# Minibinder design against Vibrio cholerae VC_A0026

The target was the UPF0319 protein VC_A0026 from Vibrio cholerae serotype O1.

Target sequence: KVTMEIPDTIDLLVVNGSSPKLSGGFFDATKKLELEDGEQQIVFRYSPYFSQGNDRIIIDSEVVIATFDAANQELRFDMPKYRDAPQATKAIKTMQWQLLDQQGKAVELRQDRLIKEGMQIGRNFEFETAEYNKKGGVAALTSSMAVQPIAQQEISNATAMAAAEEMLHFWYNKADAETKARFKAFVNQQ

Starting minibinder sequence: NKEIILELFNYAWEQFQRERKKLFYKYREKGGSEEDKKKFEKKMIKALEKYMKIVIELFKLLQQ

Predicted structure:
Amino acid sequence: KVTMEIPDTIDLLVVNGSSPKLSGGFFDATKKLELEDGEQQIVFRYSPYFSQGNDRIIIDSEVVIATFDAANQELRFDMPKYRDAPQATKAIKTMQWQLLDQQGKAVELRQDRLIKEGMQIGRNFEFETAEYNKKGGVAALTSSMAVQPIAQQEISNATAMAAAEEMLHFWYNKADAETKARFKAFVNQQ
Amino acid sequence: NKEIILELFNYAWEQFQRERKKLFYKYREKGGSEEDKKKFEKKMIKALEKYMKIVIELFKLLQQ
Repeated sequence: KVTMEIPDTIDLLVVNGSSPKLSGGFFDATKKLELEDGEQQIVFRYSPYFSQGNDRIIIDSEVVIATFDAANQELRFDMPKYRDAPQATKAIKTMQWQLLDQQGKAVELRQDRLIKEGMQIGRNFEFETAEYNKKGGVAALTSSMAVQPIAQQEISNATAMAAAEEMLHFWYNKADAETKARFKAFVNQQ
Repeated sequence: NKEIILELFNYAWEQFQRERKKLFYKYREKGGSEEDKKKFEKKMIKALEKYMKIVIELFKLLQQ
């Protein structure tokens, strides 16, 4: 088994072609990801945050896609730390980062950026990852199981709707009775 | 256009996630009193309601 610590400053977007399932309490600063041994591909964004008065500013990296082999290891992210939001805004675009094993040794990986050209309203990271692997970029999965069918765009649209439904189930199941009642009233009035 | 509507679903999701993260970070910094937890949960439900209103309108547009 491979485990990864996922700090709250890491937006883990795609793992091995699918949306990740993380373990840990909702309020935990760090979550865990469990993977089978072998080739791993992660897609993530580093999103450090900084205080500004009563608010928080989130500074985003570009989306990183990285592929590596791992087996029977505990991995963690080693990300740059920035003093403030202005420093982060400038430096995060060319950030250097690594994964460390339990001995603090860097994991050998291939990495790239996941770039979507043109005007963008909202991104579908599962679709972009599948297209990246299809084109055989530096961080592409080498496994035949990573190959996606030609109809992936249609599957991705259904997946986006399913993700919204899953999120609604998650919050509904976590809500107390008063909150559930308010939510049911809202839904029934639509 | 169907493609634009589907991109708007993804955008709405991203905006909701950013609001959720900001609320979560603020709550964690203030500590864990039961009153702070209830305030956080109320704000999260409001953010969810805003997101759901957008999703419902987008579904209506897909049906046209």

All structures and binding outcomes described here were predicted by computation, and none was measured in an assay.

## The second helix and the connecting loop

Design 1 combined E49W and M52W in the binder's second helix, and predicted binding was about the same as for the starting design. E49 had lacked a steady partner, whereas W49 lay against target R182. W52 kept the methionine's contacts with target L168 and F183 and added W171. The pose shifted, however, and binder W13 left target M167, so gains and losses may have cancelled. The starting design remained the current lead.

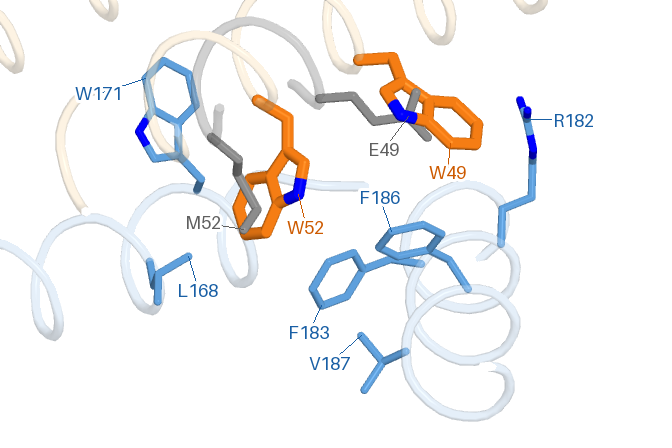
E49W and M52W, with old side chains in gray, new ones in orange, and target residues including L168, W171, R182 and F183 in blue. Throughout, dashed lines are the polar contacts of just the one model drawn; a bond that most other predictions lack is treated as absent in the text.

Design 2 made the substitution G32L, and predicted affinity went down. This loop glycine had no steady target contact, and the variant could not be placed confidently, so contacts did not explain the loss. The turn may need glycine's backbone flexibility.

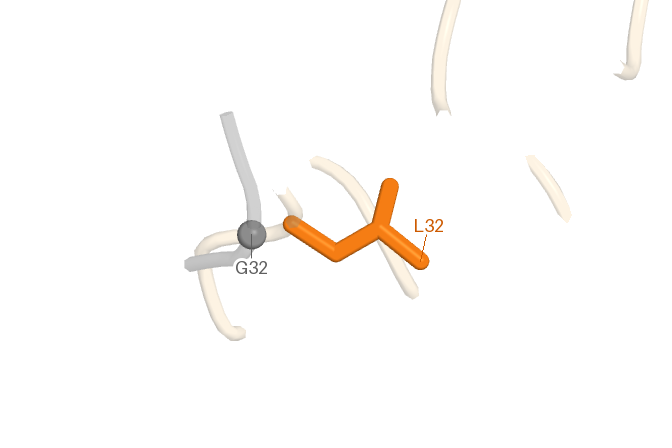
G32L, with the old binder laid onto the new pose and no target residue close enough to draw.

## Polar and aromatic contacts along the first helix

In design 3, the effect of R18I, Y25V and M52I on predicted binding was detrimental. Binder R18 had formed a salt bridge with target D60 and a hydrogen bond to the I58 backbone. Binder Y25 had rested against target D8, Y49 and I58, and binder M52 against target L168 and F183. No reliable pose emerged. Aliphatic replacements cannot supply polar bonds, which offered a plausible reason, but no substitution was isolated.

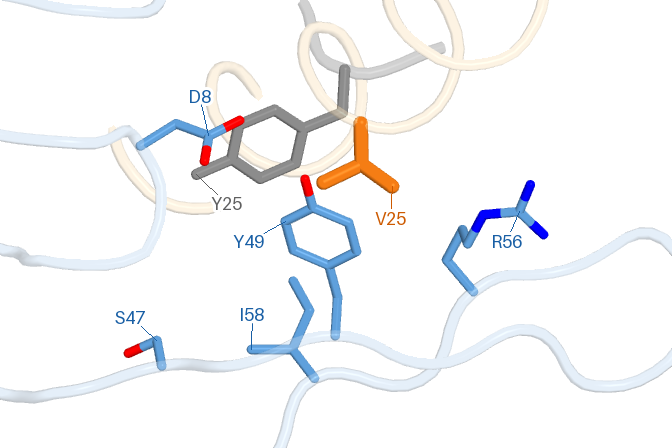
Y25V beside target D8, S47, Y49, R56 and I58.

Design 4, with N10D, K21H and K26S, was predicted to have lower affinity than the current lead. Binder N10 had touched target G122 and R123, K21 had paired with target D11, and K26 had hydrogen-bonded to the backbone of target N54. The new pose was too uncertain to interpret, although a shorter, mostly neutral histidine would be a poor partner for aspartate.

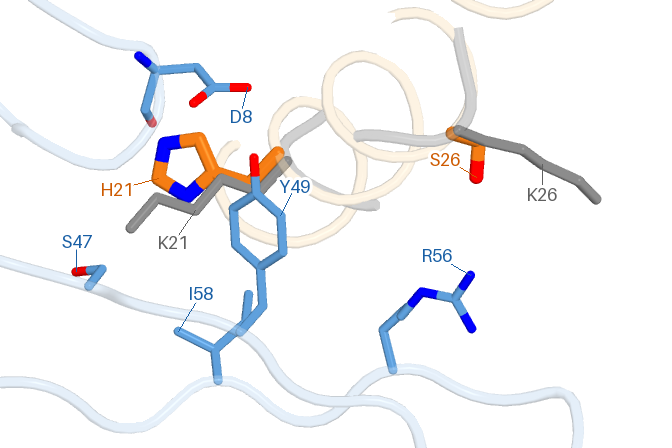
K21H and K26S near target D8, S47, Y49, R56 and I58, with the old binder laid onto the new pose.

Predicted binding after N10T and Y27K, in design 5, was stronger. T10 only grazed target R123 and T159, and K27 gave up the tyrosine's contact with target F27, so neither side chain explained the gain directly. Elsewhere, binder F16 and R20 reached target F26, although R20 also approached the like charge of target K31. Binder Y25 left target D8 and I58. This design became the current lead, carrying both substitutions forward.

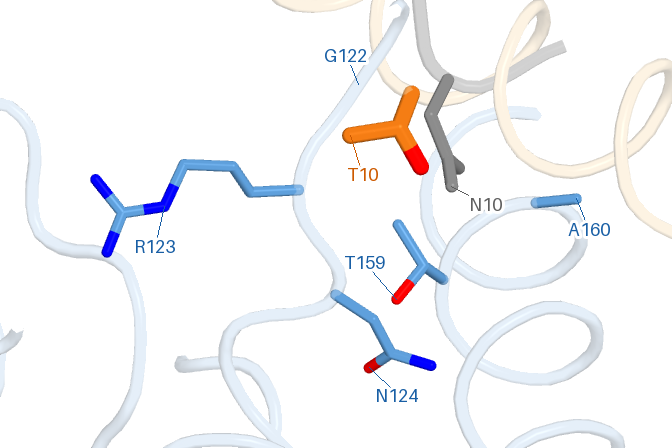
N10T beside target G122, R123, N124, T159 and A160.

Design 6 introduced Y25H, E29D and E41D, and predicted affinity fell. Like the tyrosine, H25 lay against target Y49, F50, S51 and R56, but it hydrogen-bonded to R56 instead of S51. D29 kept the salt bridge to target R56 while losing the glutamate's bond to S51, and position 41 still touched target F27. Binder L48 and M52 also lost target F170 and W171, respectively, so the cost could have arisen on either helix.

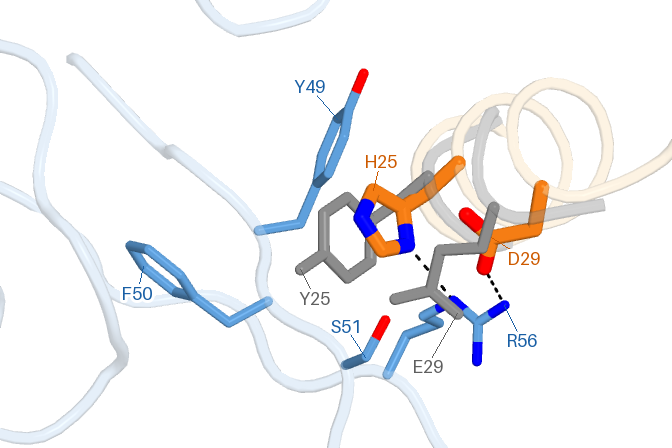
Y25H and E29D beside target Y49, F50, S51 and R56.

The modelled effect of R18T, K22Q and E29D in design 7 was strongly detrimental. In the current lead, R18 paired with target D60, K22 lay along target R56 and I58, and E29 bonded to target S51 and R56. The variant had no dependable pose. Removing positive charges and shortening side chains together probably disrupted this polar network.

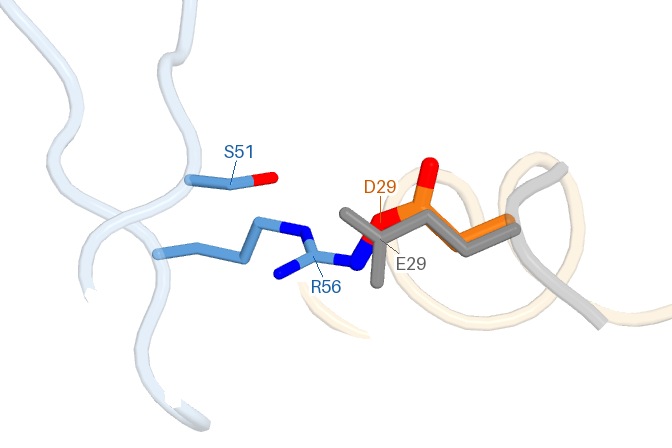
E29D beside target S51 and R56.

## The target's G122 loop and Y49 strand

T10Y alone, in design 8, was predicted to enhance affinity relative to the current lead. Where threonine had scarcely reached the target, tyrosine lay across target G122, R123 and N124 and hydrogen-bonded to N124 and S156. A long ring with a polar tip appeared well suited to spanning this loop and the neighboring target helix. Design 8 became the current lead.

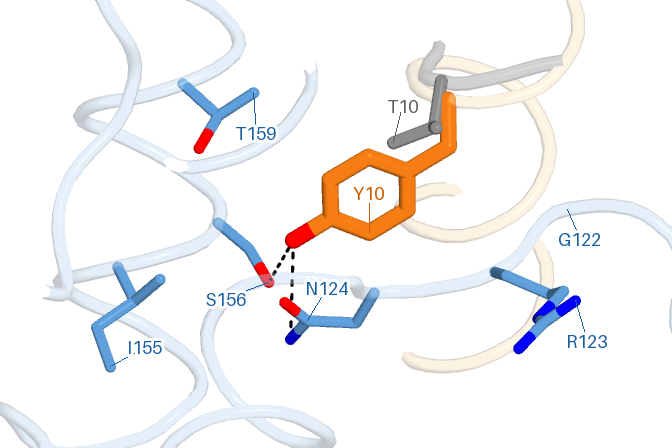
T10Y among target G122, R123, N124, I155, S156 and T159.

After R20L, Y25S and R28Y in design 9, computed binding was much weaker. L20 exchanged a hydrogen bond to the backbone of target F26 for contact with M167. S25 bonded to target R56 but lost F50 and S51. Y28 reached the backbone of target F27, giving up the arginine's salt bridge to D8 and hydrogen bond to Y49. The pose shifted, and the new contacts apparently could not replace the old.

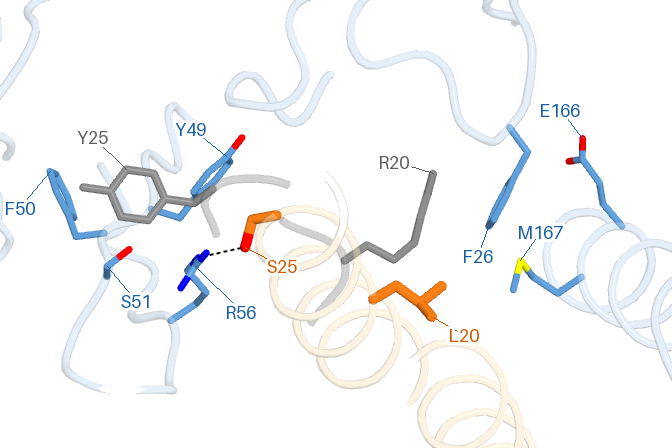
Y25S and R20L with target F26, Y49, F50, S51, R56, E166 and M167.

Design 10 carried L8I, W13I and Y25V, and predicted affinity dropped sharply. Position 8 still touched target I121, while position 13 moved from target M167 to A163. V25 retained target Y49 and R56 but lost F50 and the hydrogen bonds to S51. Replacing aromatic rings with smaller, β-branched residues may have cost both surface coverage and helix stability.

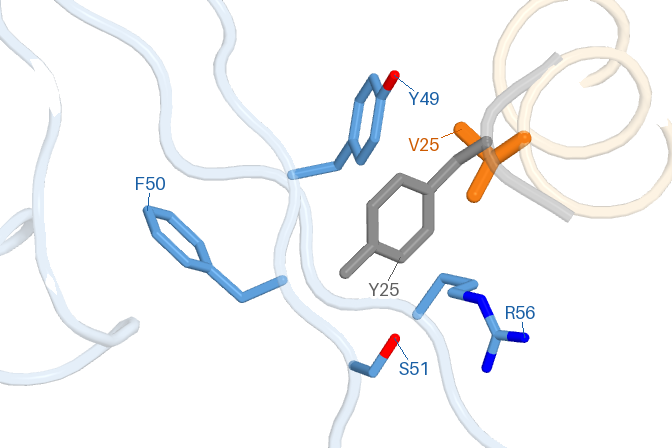
Y25V beside target Y49, F50, S51 and R56.

## Around target F27, I121 and D11

The effect of F24Y on predicted binding, in design 11, was roughly neutral. F24 had nestled against target D8, F27, D28 and A29. The tyrosine gained a hydrogen bond to the D28 backbone but lost F27, and binder K21 lost its salt bridge to target D11. This looked like an even trade, and the substitution was not kept.

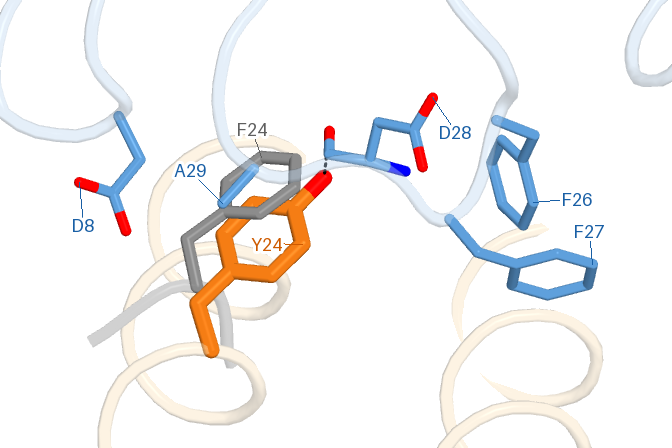
F24Y beside target D8, F26, F27, D28 and A29.

L8M, in design 12, was predicted to preserve the affinity of the current lead. Leucine and methionine both rested on target I121, suggesting that either hydrophobic side chain could cover it. Extra contacts near the binder's N-terminus brought no clear benefit, and L8 stayed.

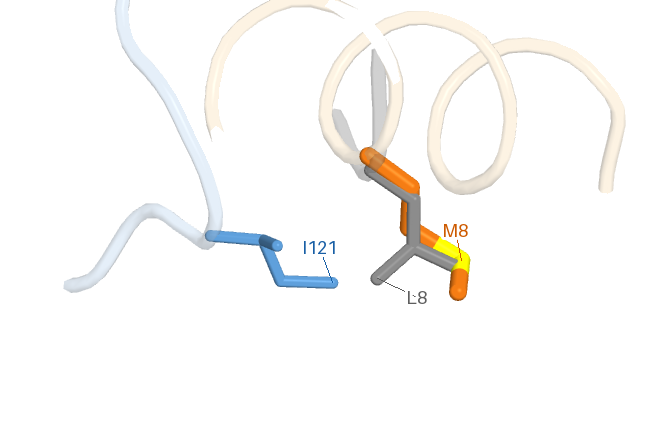
L8M beside target I121.

Predicted binding after Y10G, K21R and M52I, in design 13, was far weaker. Glycine lost all of the tyrosine's contacts, and neighboring Y11 left target I121. R21 preserved the lysine's bonds to target D11 and the D8 backbone but lost S47, Y49 and I58. Position 52 moved from target M167 and W171 to L168 and F183. Given design 8, removing Y10 was a likely contributor, though Y10G was not tested alone.

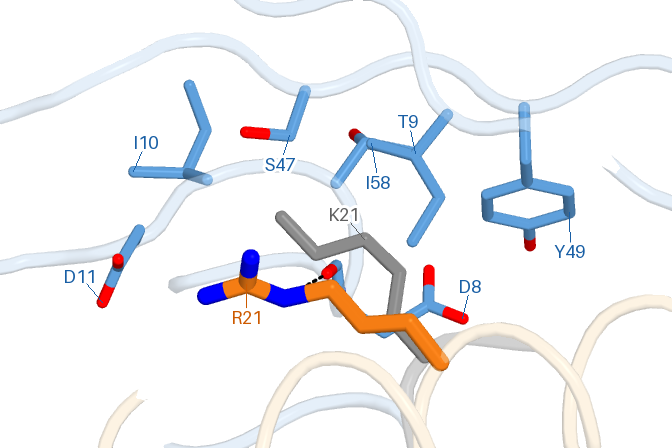
K21R among target residues including D8, D11, S47, Y49 and I58.

With M44F in design 14, computed affinity went down. The methionine had touched target F26 and F27, whereas phenylalanine met F26 and W171 in a shifted pose. Binder F16 and R20 both lost their hold on target F26. A flexible side chain seemed to fit this aromatic pair better than a rigid ring did.

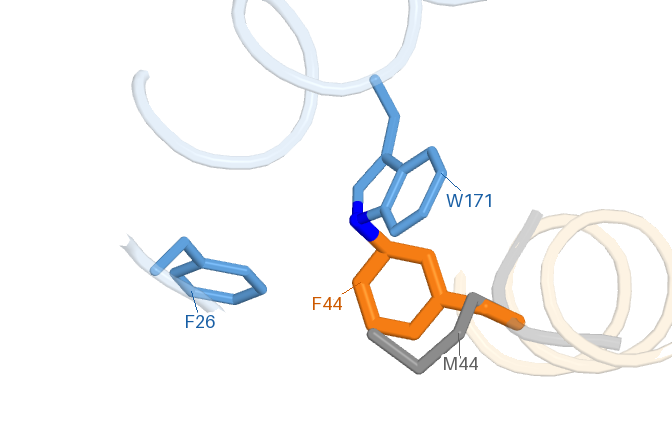
M44F near target F26 and W171, with the old binder laid onto the new pose.

## The Y49 patch and the target's helical face

In design 15, the effect of Y25V alone on predicted binding was unfavorable. Valine again kept target Y49 and R56 while losing F50 and S51, and binder K26 lost target R56. This supported a need for reach and hydrogen bonding at position 25. The drop was smaller than in design 10, suggesting that L8I, W13I or both had added to that loss.

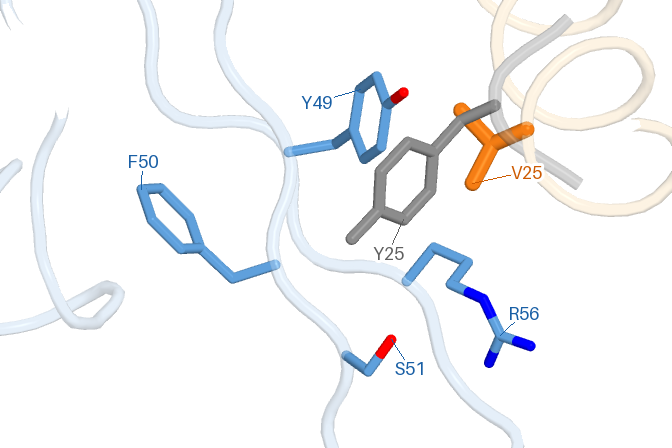
Y25V with target Y49, F50, S51 and R56.

Design 16, combining F9Y, L48Y and Y51F, was predicted to leave affinity close to that of the current lead. F9 had only brushed target A160, while Y9 reached W171. Y48 kept target F26 but exchanged F170 and W171 for T179, R182 and F183, and position 51 lost a marginal contact with target M167. The shifted pose seemed to redistribute contacts without improving the fit, and none of these substitutions was retained.

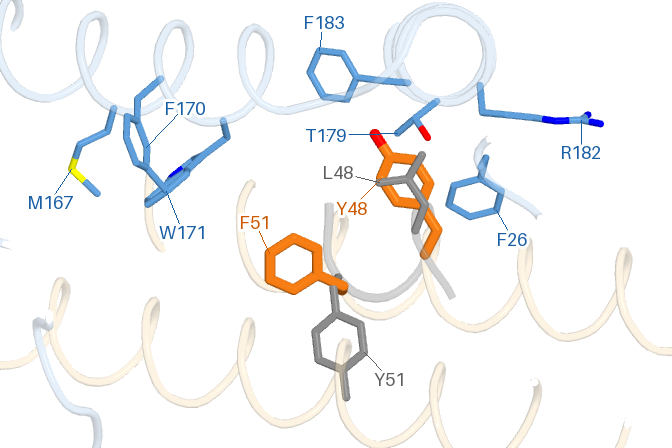
L48Y and Y51F with target F26, M167, F170, W171, T179, R182 and F183.

Modelled binding after Y25H and E29D, in design 17, was about the same, and the current lead stood. Both positions lost their hydrogen bonds to target S51, but H25 bonded to target R56 and D29 kept its salt bridge there. The same pair had appeared in design 6, which lost predicted affinity. That design also carried E41D and lacked Y10, so the difference could not be assigned to E41D alone.

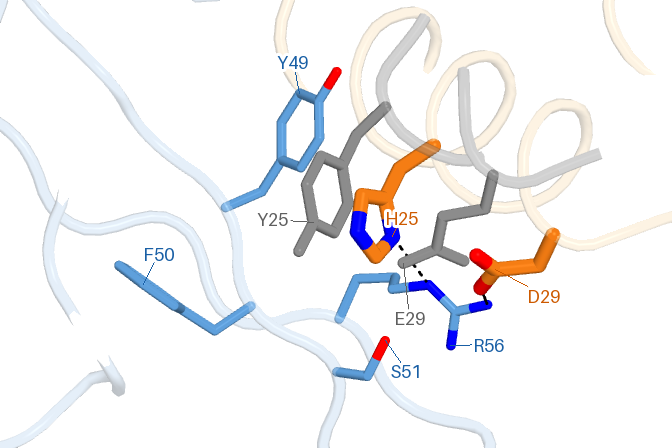
Y25H and E29D with target Y49, F50, S51 and R56.

Design 18 combined F9M, F16Y and Y25H, and predicted affinity rose slightly. Position 9 remained peripheral, skimming target S156 instead of A160. Y16 traded contact with target F26 for a hydrogen bond to E166. H25 covered target Y49, F50, S51 and R56 as tyrosine had, with its hydrogen bonding moved from S51 to R56. The E166 bond may have helped, but no single substitution could be credited. All three were kept.

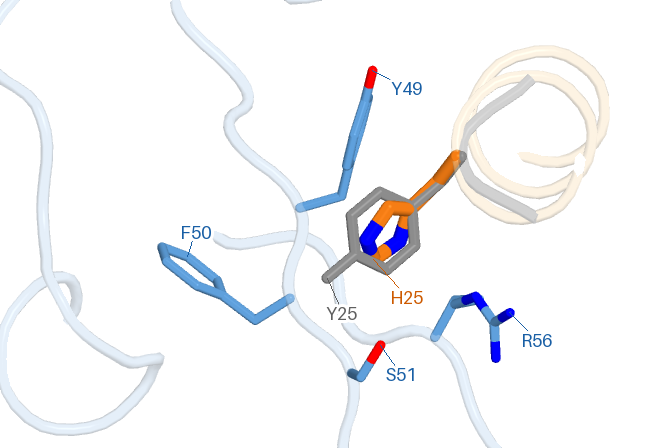
Y25H beside target Y49, F50, S51 and R56.

## The interface as a whole

Design 18 was the best overall, differing from the start by F9M, N10Y, F16Y, Y25H and Y27K. Its predicted binding was far better than the starting design's, although confidence in the modelled interface was only moderate.

Final sequence: NKEIILELMYYAWEQYQRERKKLFHKKREKGGSEEDKKKFEKKMIKALEKYMKIVIELFKLLQQ

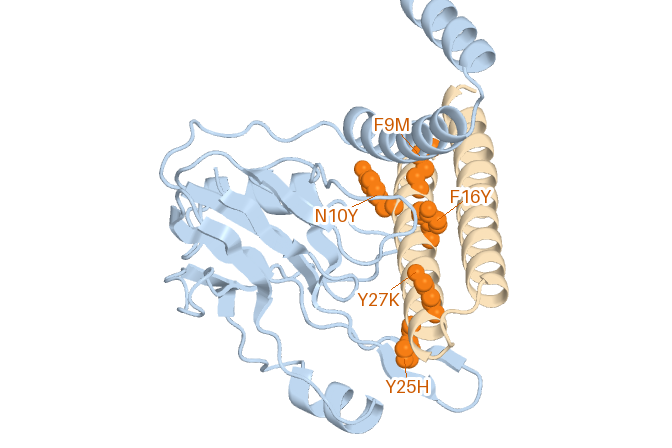
The whole final complex, with the target in pale blue, the binder in pale orange, and side chains that differ from the start as orange spheres.

The predictions favored polar aromatic side chains at binder positions 10 and 25. Tyrosine at 10, lying along target G122 to N124, gave the only gain traced to a single substitution. At 25, tyrosine or histidine covered the target patch around Y49 and R56, while every design with valine or serine there fared worse.

Long charged side chains on the first helix were also favored: R18 for target D60, K21 for target D11, R28 for target D8 and E29 for target R56. That evidence came from combined substitutions, and aspartate at 29 was tolerated in one setting. Hydrophobic contacts completed the modelled interface, with leucine or methionine at 8 against target I121, phenylalanine or tyrosine at 24 beside target D28, and binder M44 and L48 against target F26. Tyrosine at 16, facing target E166, was a more tentative preference.

The predictions argued against shrinking positions 10 and 25 to small side chains, stripping several charges from the first helix, replacing loop G32 with leucine, or placing phenylalanine at 44. Extra aromatic bulk at binder positions 48, 49 and 52 offered no predicted advantage in the combinations tried.